# Mutating a minibinder against a GntR C-terminal domain

A tryptophan sits one residue from the end of the target, a GntR C-terminal domain-containing protein from Mycobacteriales. It lies on a long, mostly looped tail that, together with a largely hydrophobic helical face, forms the site for a 70-residue, three-helix minibinder.

Target sequence: MLDLVDFRLVVEPGAAAMAARDATLEQRQKLLDTVKSEANDTVQHSLQFHRELGVATNNGFMRTILTALHAVLEWQTKPQILSDYDQAESGAAHLAIAKAVSAGHATKAERLMREHLEQFRQVLEREGRLDDPIVPRPDADSAIQMPSSAWY

Starting binder: MKYYSFEEIMEIFERIIDKLKEVYESKDIEKFEEFRDFLKDLAKRTDNELLKAILNAMIPELEKEIEKLQ

Predicted complex (target, then binder):
């Protein structure tokens, strides 16, 4: 079973590689500026980094999917413990990824994003958090009703 | 308080991906506007907090695409 972190491992390393290949000079500078912001709320810094990375792919489909994914992660990851894990190590990882994207190093950007997400998964696993509310198992009588055929 | 399963999250994404692919492949501003308006209406009507959060995050991205196509 894939959890949210495993889904991120499918999508986000590829997005980092796309950004490294396809970002404009302006988008590369914006990404660097985002990660170099003064020490603020790490959640806000991480949120803006992912938005700017999605923009830097220059793929509207990828940007929209990444935005939806990060809305899920923000909503499901209410526990402050995830924000605590993002404090120092996440900021350093985002800076390294942003530098690789800015330099046009697609393979490096992909690898650094994968390593960042794998480290995050390992922290959750070590802390016994992989089964936490972020990826809950539905009770037989608690399933969320999906939207009606109005999607069509 | 209940929590969403991974399967429920993936069902939402599958529906989003299917429709989003159709709209992006069309390159038709009217289809983008129709989808954006549909998402706005759905976000107002749904009682599902997760779906509402996803829709409200996506709407500004579609508005950016509409602006590009004008």
């Amino acid at each position: 079973m894939l959890d949210l972190v495993d889904f991120r491992l499918v999508v986000e390393p590829g997005a980092a590689a796309m950004a490294a290949r396809d970002a404009t000079l302006e988008q590369r500078q914006k990404l660097l500026d985002t990660v170099k912001s003064e020490a603020n709320d790490t959640v806000q810094h991480s949120l803006q980094f992912h938005r700017e990375l999605g923009v830097a792919t220059n793929n509207g489909f990828m940007r929209t999917i990444l935005t939806a994914l990060h809305a899920v992660l923000e909503w499901q990851t209410k526990p402050q413990i995830l924000s605590d894990y993002d404090q120092a190590e996440s900021g350093a990882a985002h800076l390294a990824i942003a530098k690789a994207v800015s330099a046009g190093h697609a393979t490096k950007a992909e690898r650094l994003m994968r390593e960042h997400l794998e480290q995050f998964r390992q922290v959750l696993e070590r802390e016994g958090r992989l089964d936490d509310p972020i990826v809950p198992r539905p009770d037989a009588d608690s399933a969320i009703q999906m939207p009606s055929s109005a999607w069509y | 308080m209940k929590y969403y399963s991974f399967e429920e999250i993936m069902e939402i994404f599958e529906r989003i991906i299917d429709k989003l692919k159709e709209v992006y492949e069309s390159k038709d501003i009217e289809k983008f506007e129709e989808f954006r308006d549909f998402l706005k209406d759905l976000a107002k009507r749904t009682d599902n907090e997760l779906l509402k959060a996803i829709l409200n995050a996506m709407i500004p991205e579609l508005e950016k695409e509409i602006e590009k196509l004008q």

All structures here are models, and whether a mutation strengthens, weakens or preserves binding is computed rather than measured. Each round mutates the parent sequence, meaning the best binder so far.

## Round 1: p.Glu8Val + p.Phe38Pro + p.Leu39His + p.Glu61Lys

The binder's Glu8 (helix 1) touches target Ile144, while its Phe38 and Leu39 (helix 2) rest on target Trp151. Its Glu61 (helix 3) forms a salt bridge with target Arg63. For this variant, we'd expect weaker binding than the parent's.

No reliable pose emerges, and the parent stays. A proline within a helix and a positive charge facing arginine are both plausible liabilities, but neither is tested alone.

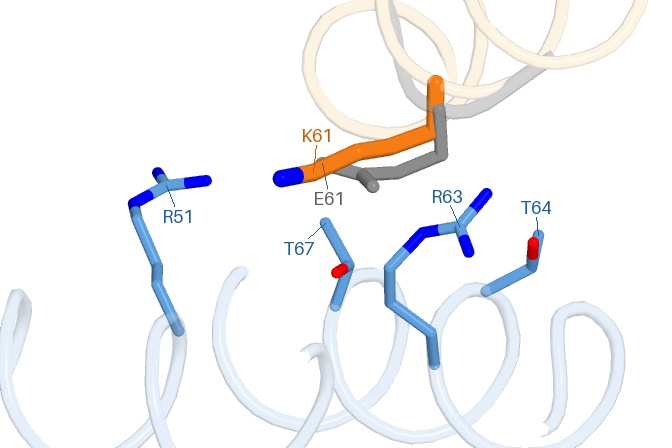
The p.Glu61Lys variant overlaid on the parent's pose near target Arg63, Thr64 and Thr67, with the old side chain gray, the new one orange and target residues blue. The close-ups each come from a single predicted structure, whose polar contacts are dashed; the text goes by what most predictions agree on, which may be fewer bonds.

## Round 2: p.Arg45Pro

Binder Arg45, in helix 2, only grazes target Ala150. In terms of binding, p.Arg45Pro presumably makes the binder inferior to the parent.

The model cannot place this variant with confidence, and it is dropped. Proline lacks a backbone NH, so a disrupted helix is likelier to blame than the loss of so slight a contact.

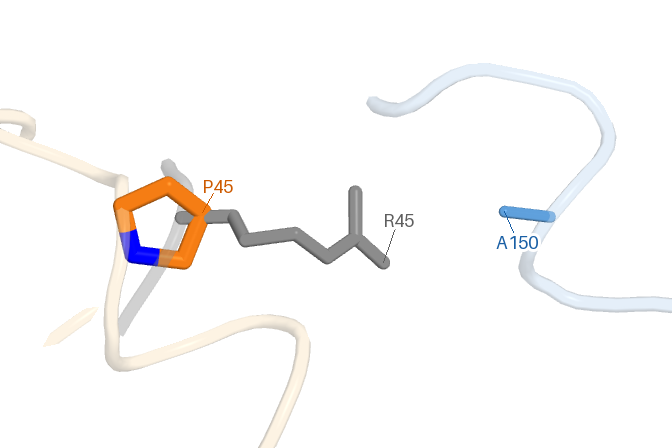
The p.Arg45Pro variant overlaid on the parent's pose, beside target Ala150.

## Round 3: p.Leu51Trp

Binder Leu51, in helix 3, has no steady contact with the target. Once p.Leu51Trp is in the sequence, predicted affinity is about unchanged.

The indole reaches target Ile144 and Met146, and binder Leu50 picks up target Val135. Extra packing on this stretch of tail apparently adds little, and the parent is kept.

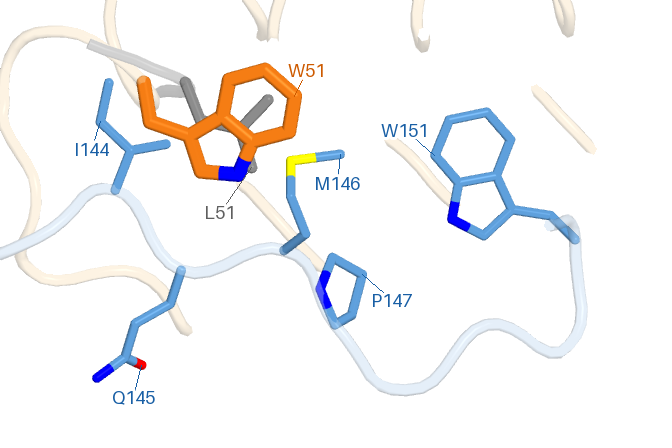
Close-up of p.Leu51Trp with target Ile144, Met146 and Trp151.

## Round 4: p.Lys19Tyr + p.Leu42Val + p.Leu50Ile + p.Glu65Asn

Binder Lys19 brushes target Trp151, and binder Leu42 lies against target Pro147 and Trp151. In helix 3, Leu50 contacts target Val72 and Trp75, and Glu65 pairs with target Arg63. We'd expect this variant to bind more weakly than the parent.

It has no dependable pose and is set aside. Asparagine cannot form a salt bridge, and β-branched residues suit helices less well than leucine, though the causes cannot be separated.

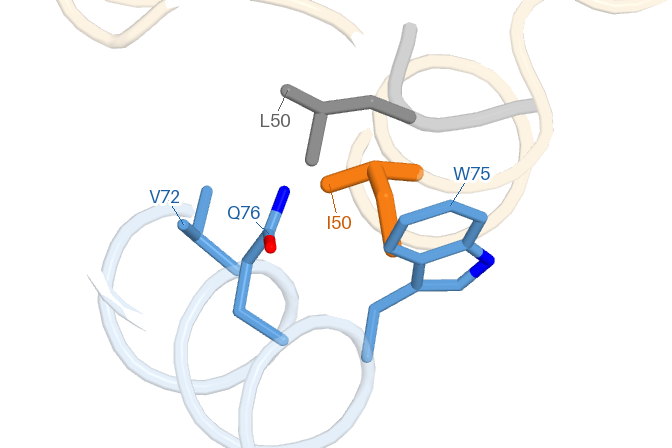
The p.Leu50Ile variant overlaid on the parent's pose, near target Val72, Trp75 and Gln76.

## Round 5: p.Tyr24Lys

Binder Tyr24, in helix 1, packs against target Gly60 and Phe61 and hydrogen-bonds to the Gly60 backbone and to Thr64. As a partner for the target, the lysine variant is presumably inferior to the parent.

Its placement is uncertain, and Tyr24 stays. A flexible, charged chain probably cannot replace a ring that both packs and positions a hydroxyl.

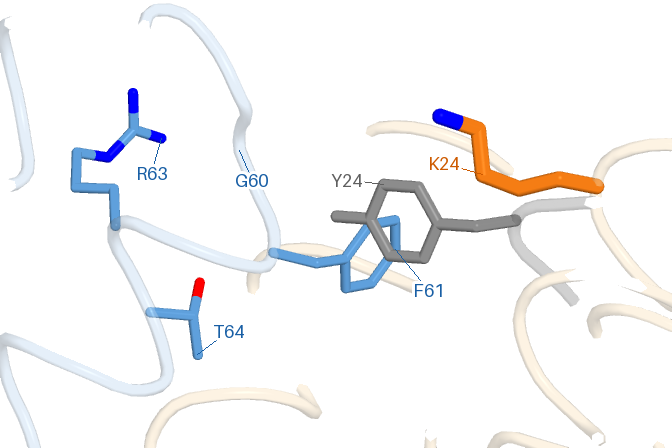
Close-up of p.Tyr24Lys with target Gly60, Phe61, Arg63 and Thr64.

## Round 6: p.Ile12Met

Binder Ile12, in helix 1, makes only glancing contact with target Met146. With p.Ile12Met in place, computed affinity is lower.

No convincing complex forms in the model, so the mutation is discarded. The contacts do not explain this result.

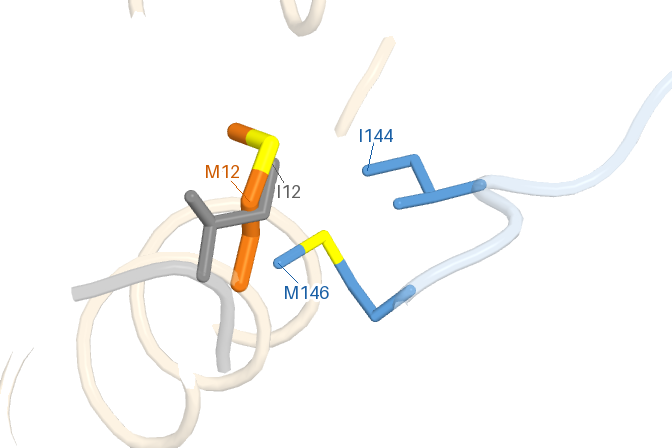
Close-up of p.Ile12Met with target Ile144 and Met146.

## Round 7: p.Met10Val

Binder Met10, in helix 1, leans on target Phe7. For the p.Met10Val variant, we'd expect binding to be weaker than the parent's.

The pose is unresolved, and methionine is retained. Valine may be too short to reach the ring, and it is a poorer helix former.

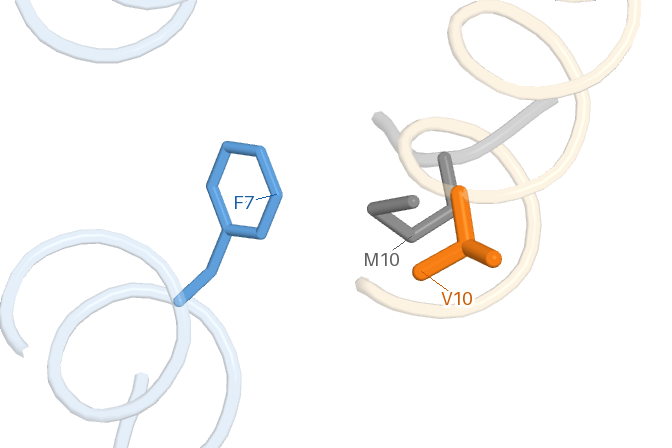
Close-up of p.Met10Val with target Phe7.

## Round 8: p.Lys2Tyr + p.Glu14Lys + p.Lys21Tyr + p.Ala53Ile

Neither Lys2, in the binder's N-terminal loop, nor Glu14, in helix 1, steadily touches the target. Binder Lys21 (helix 1) meets target Phe61, and binder Ala53 (helix 3) meets target Trp75. In binding, these mutations presumably make the design superior to the parent.

Binder Tyr2 lies along target Arg137 and forms a backbone-to-backbone hydrogen bond with it. Binder Tyr21 keeps the Phe61 contact, Ile53 spreads across target Ala71, Val72 and Trp75, and Lys14 still has no steady partner. Nearby, binder Ile17 gains target Phe61 and Ala57 gains target Thr67, while Glu49 leaves target Trp75. A better-held tail and fuller hydrophobic packing may both help, but no single mutation can take the credit. This variant becomes the parent.

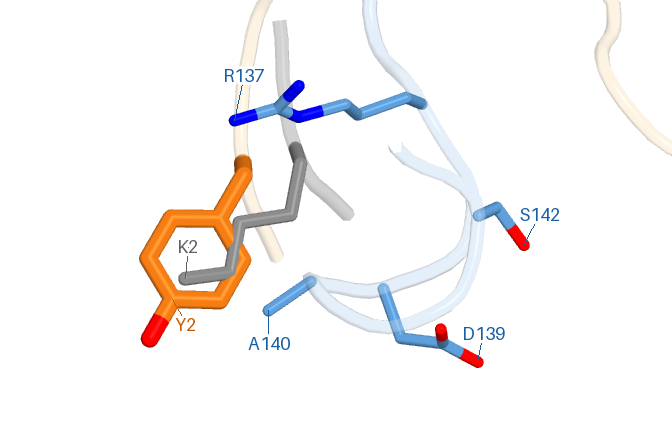
Close-up of p.Lys2Tyr with target Arg137, Asp139 and Ala140.

## Round 9: p.Phe6Met

Binder Phe6, early in helix 1, sits against target Asp3, Leu4 and Phe7. Once p.Phe6Met is in the sequence, predicted affinity is far higher.

Methionine keeps Asp3 and Leu4, gives up Phe7 and reaches target Ile134. Binder Phe13 and Ile17 now engage Phe7 instead, and binder Leu50 gains target Val135. The slimmer, more flexible side chain likely lets the surrounding surfaces settle together. The mutation is carried forward.

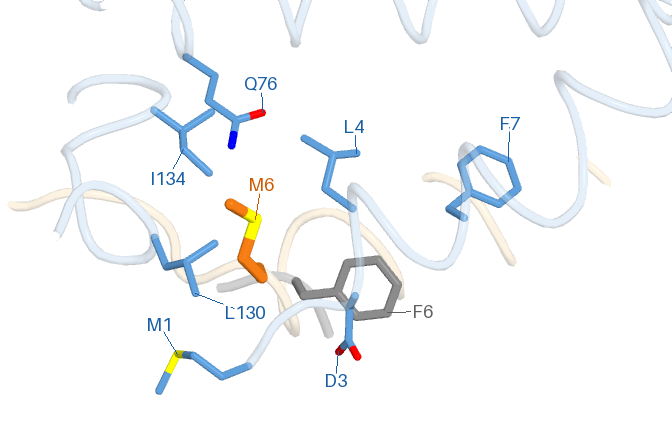
Close-up of p.Phe6Met with target Asp3, Leu4, Phe7 and Ile134.

## Round 10: p.Tyr3Glu

Tyr3, in the binder's N-terminal loop, covers target Pro133, Val135 and Pro136. For p.Tyr3Glu, we'd expect binding to be much weaker than the parent's.

Glutamate finds no steady partner, the pose shifts, and binder Tyr2 loses its hold on target Arg137 and Asp139. Aromatic rings pack well on prolines, and a carboxylate seems a poor substitute on this nonpolar patch. Tyr3 stays.

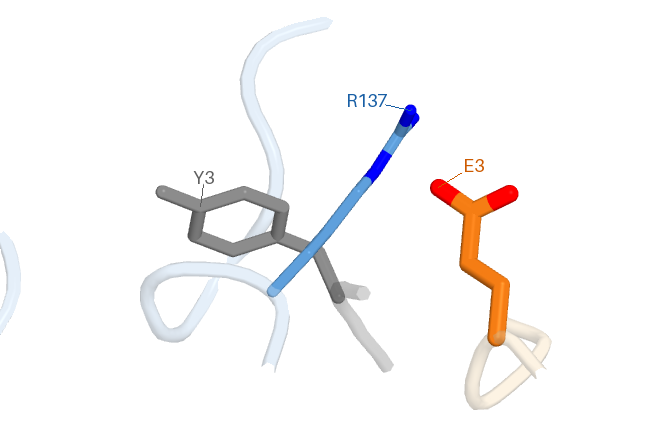
Close-up of p.Tyr3Glu near target Arg137, with the parent overlaid on the variant's pose.

## Round 11: p.Tyr4His

In the current parent, the neighboring Tyr4 packs along target Val135, Pro136 and Arg137, and its backbone hydrogen-bonds to that of Val135. Histidine here presumably makes the binder inferior to the parent at binding.

His4 has no lasting target contact, the binder moves, and Tyr2 again lets go of target Arg137 and Asp139. The smaller, more polar ring may pack too poorly to hold the two backbones together. The parent stands.

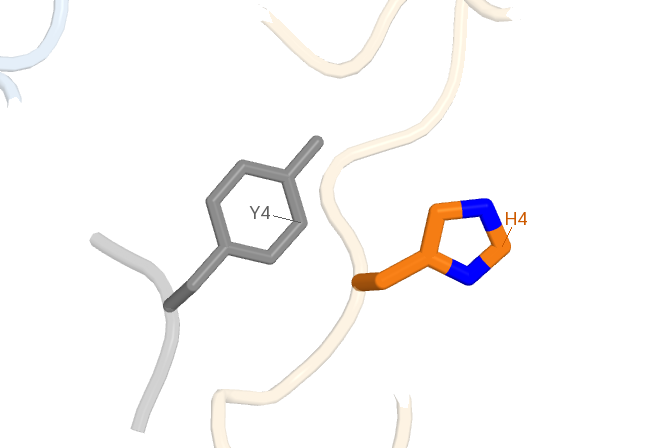
Close-up of p.Tyr4His with the parent overlaid on the variant's pose and no target residue near enough to draw.

## Round 12: p.Ile54Leu

Binder Ile54, in helix 3, rests on target Val72. With p.Ile54Leu in the sequence, modelled affinity is lower.

Leucine touches target Ala68 as well as Val72, and binder Arg15 gains target Trp151. However, binder Tyr2 loses target Ala140, Tyr3 loses target Val135, and Tyr4 loses its backbone bond to Val135. The altered shape may nudge the binder enough to loosen its loop. Ile54 is kept.

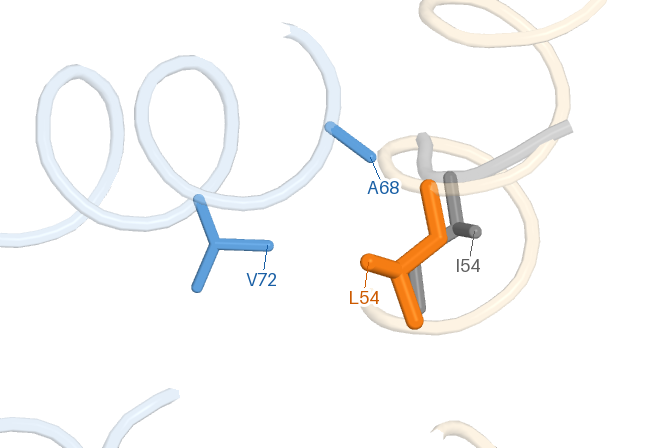
Close-up of p.Ile54Leu with target Ala68 and Val72.

## Round 13: p.Met1Ile + p.Tyr3Glu + p.Glu34Tyr + p.Phe38Trp

Binder Met1 skims target Pro136, beside Tyr3 on the proline-rich patch. In helix 2, Glu34 just reaches target Tyr152, and Phe38 contacts target Trp151. We'd expect this combination to bind more weakly than the parent.

The pose changes: binder Tyr34 meets target Trp151, Trp38 meets target Met146 and Pro147, Glu3 retains only target Pro136, and Ile1 has no steady contact. Binder Tyr4 comes away from target Val135 and Pro136. Round 10 makes p.Tyr3Glu the main suspect, although the predicted loss is smaller here. None of these mutations is kept.

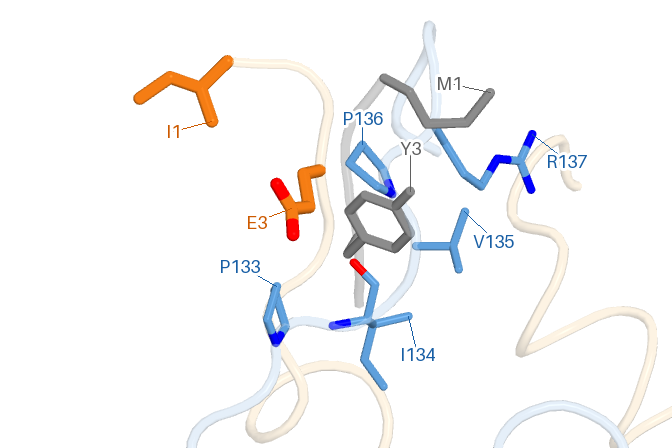
Close-up of p.Tyr3Glu and p.Met1Ile with target Pro133 through Arg137.

## Round 14: p.Leu50Phe

Binder Leu50, in helix 3, touches both Val72 on the target's helical face and Val135 on its tail. In terms of binding, p.Leu50Phe presumably leaves the binder far inferior to the parent.

The ring keeps both contacts and adds target Ile134, but binder Phe13 loses target Leu69 and Val72. The extra bulk probably crowds the center of the interface and displaces helix 1. Leucine stays.

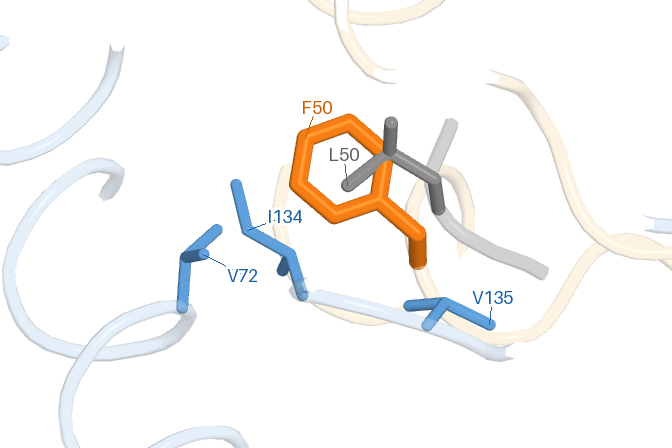
Close-up of p.Leu50Phe with target Val72, Ile134 and Val135.

## Round 15: p.Phe38Ala

Binder Phe38, in helix 2, lies against target Trp151. Once p.Phe38Ala is in the sequence, predicted affinity is essentially unchanged.

Alanine makes no steady target contact, so this ring appears dispensable, perhaps because other helix 2 residues also cover Trp151. With no clear gain, the parent is retained.

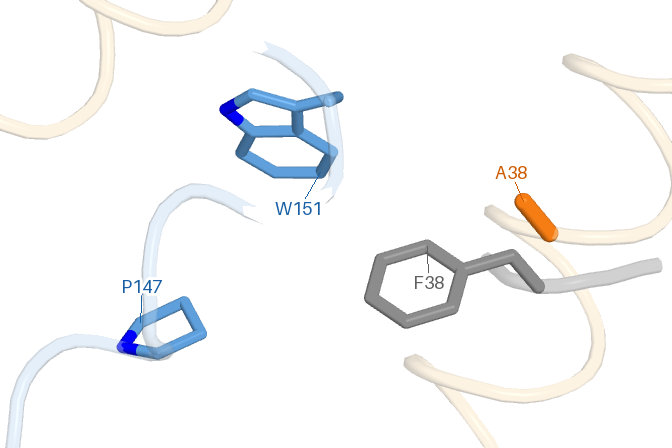
Close-up of p.Phe38Ala with target Pro147 and Trp151.

## Round 16: p.Glu65Asp

Binder Glu65, late in helix 3, forms a salt bridge with target Arg63. For p.Glu65Asp, we'd expect binding to be stronger than the parent's.

Aspartate keeps the bridge. Its shorter chain may hold the charge in place with less loss of freedom, though the contacts themselves show no difference. This variant becomes the parent.

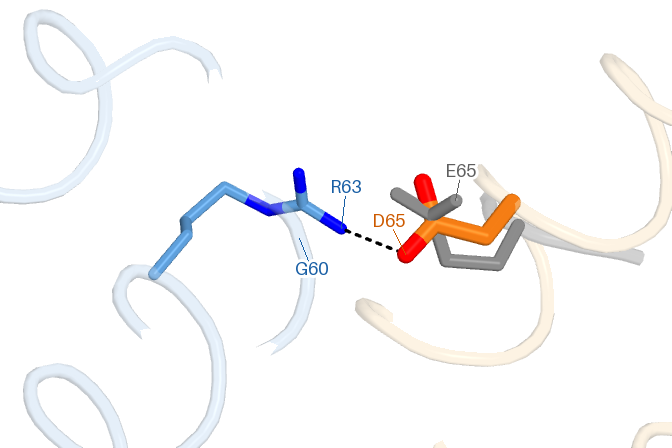
Close-up of p.Glu65Asp with target Gly60 and Arg63.

## Round 17: p.Tyr24Phe

This mutation removes the hydroxyl from binder Tyr24, which packs against target Gly60 and Phe61 and hydrogen-bonds to Gly60 and Thr64. It presumably makes the binder inferior to the parent in binding.

Phenylalanine preserves the packing but loses both hydrogen bonds. Together with round 5, this suggests that the site needs the hydroxyl as it is presented by tyrosine's ring. Tyr24 stays.

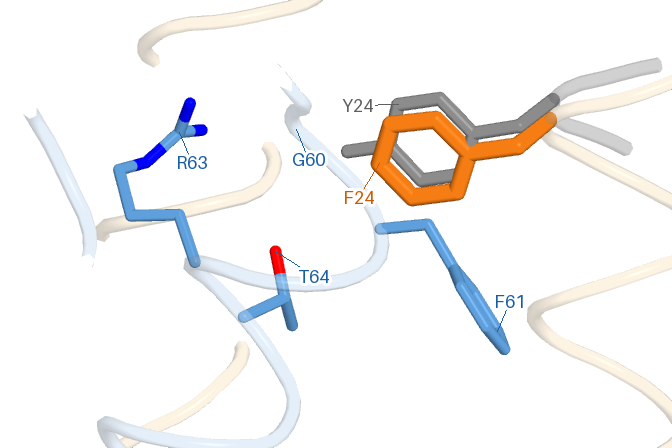
Close-up of p.Tyr24Phe with target Gly60, Phe61 and Thr64.

## The final design

The best design is the round 16 variant, carrying p.Lys2Tyr + p.Phe6Met + p.Glu14Lys + p.Lys21Tyr + p.Ala53Ile + p.Glu65Asp. Its interface is modelled with confidence, and it is predicted to bind far better than the starting binder.

Final sequence: MYYYSMEEIMEIFKRIIDKLYEVYESKDIEKFEEFRDFLKDLAKRTDNELLKIILNAMIPELEKDIEKLQ

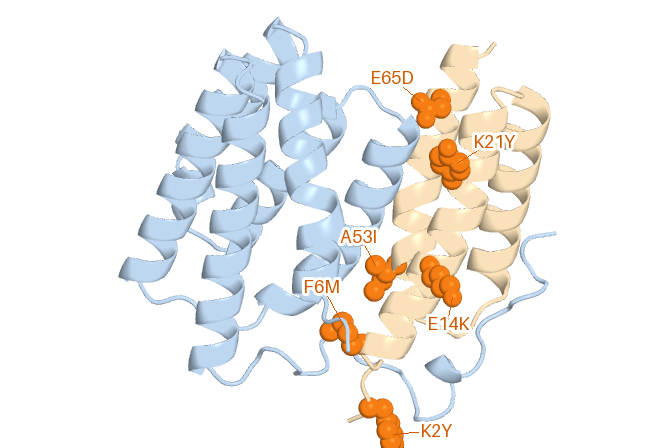
The whole final complex, with the target pale blue, the binder pale orange and side chains that differ from the start as orange spheres.

## What this target wants

The predictions favor an aromatic N-terminal loop laid along the target's tail from Pro133 to Ala140, with backbone hydrogen bonds to Val135 and Arg137. Binder Tyr3 and Tyr4 each matter individually, while the support for Tyr2 comes from a group of mutations.

Against the target's helices, they favor hydrophobic side chains that fit closely: binder Met6 beside target Leu4, Met10 on target Phe7, and Leu50 and Ile54 on target Val72. Binder Phe13, Ile17, Tyr21 and Ile53 extend this surface, though none is tested alone. At the polar edge, the models prefer binder Tyr24, bonded to target Gly60 and Thr64, and acidic residues facing target Arg63: Glu61, and aspartate over glutamate at position 65.

The predictions argue against phenylalanine at binder positions 6, 24 and 50, glutamate at 3, histidine at 4, methionine at 12 and proline in helix 2. They are largely indifferent to adding a ring at position 51 or removing one at 38, so packing on the outer tail, around the target's conspicuous Trp151, seems to count for less than the fit along its helices and proline-rich stretch.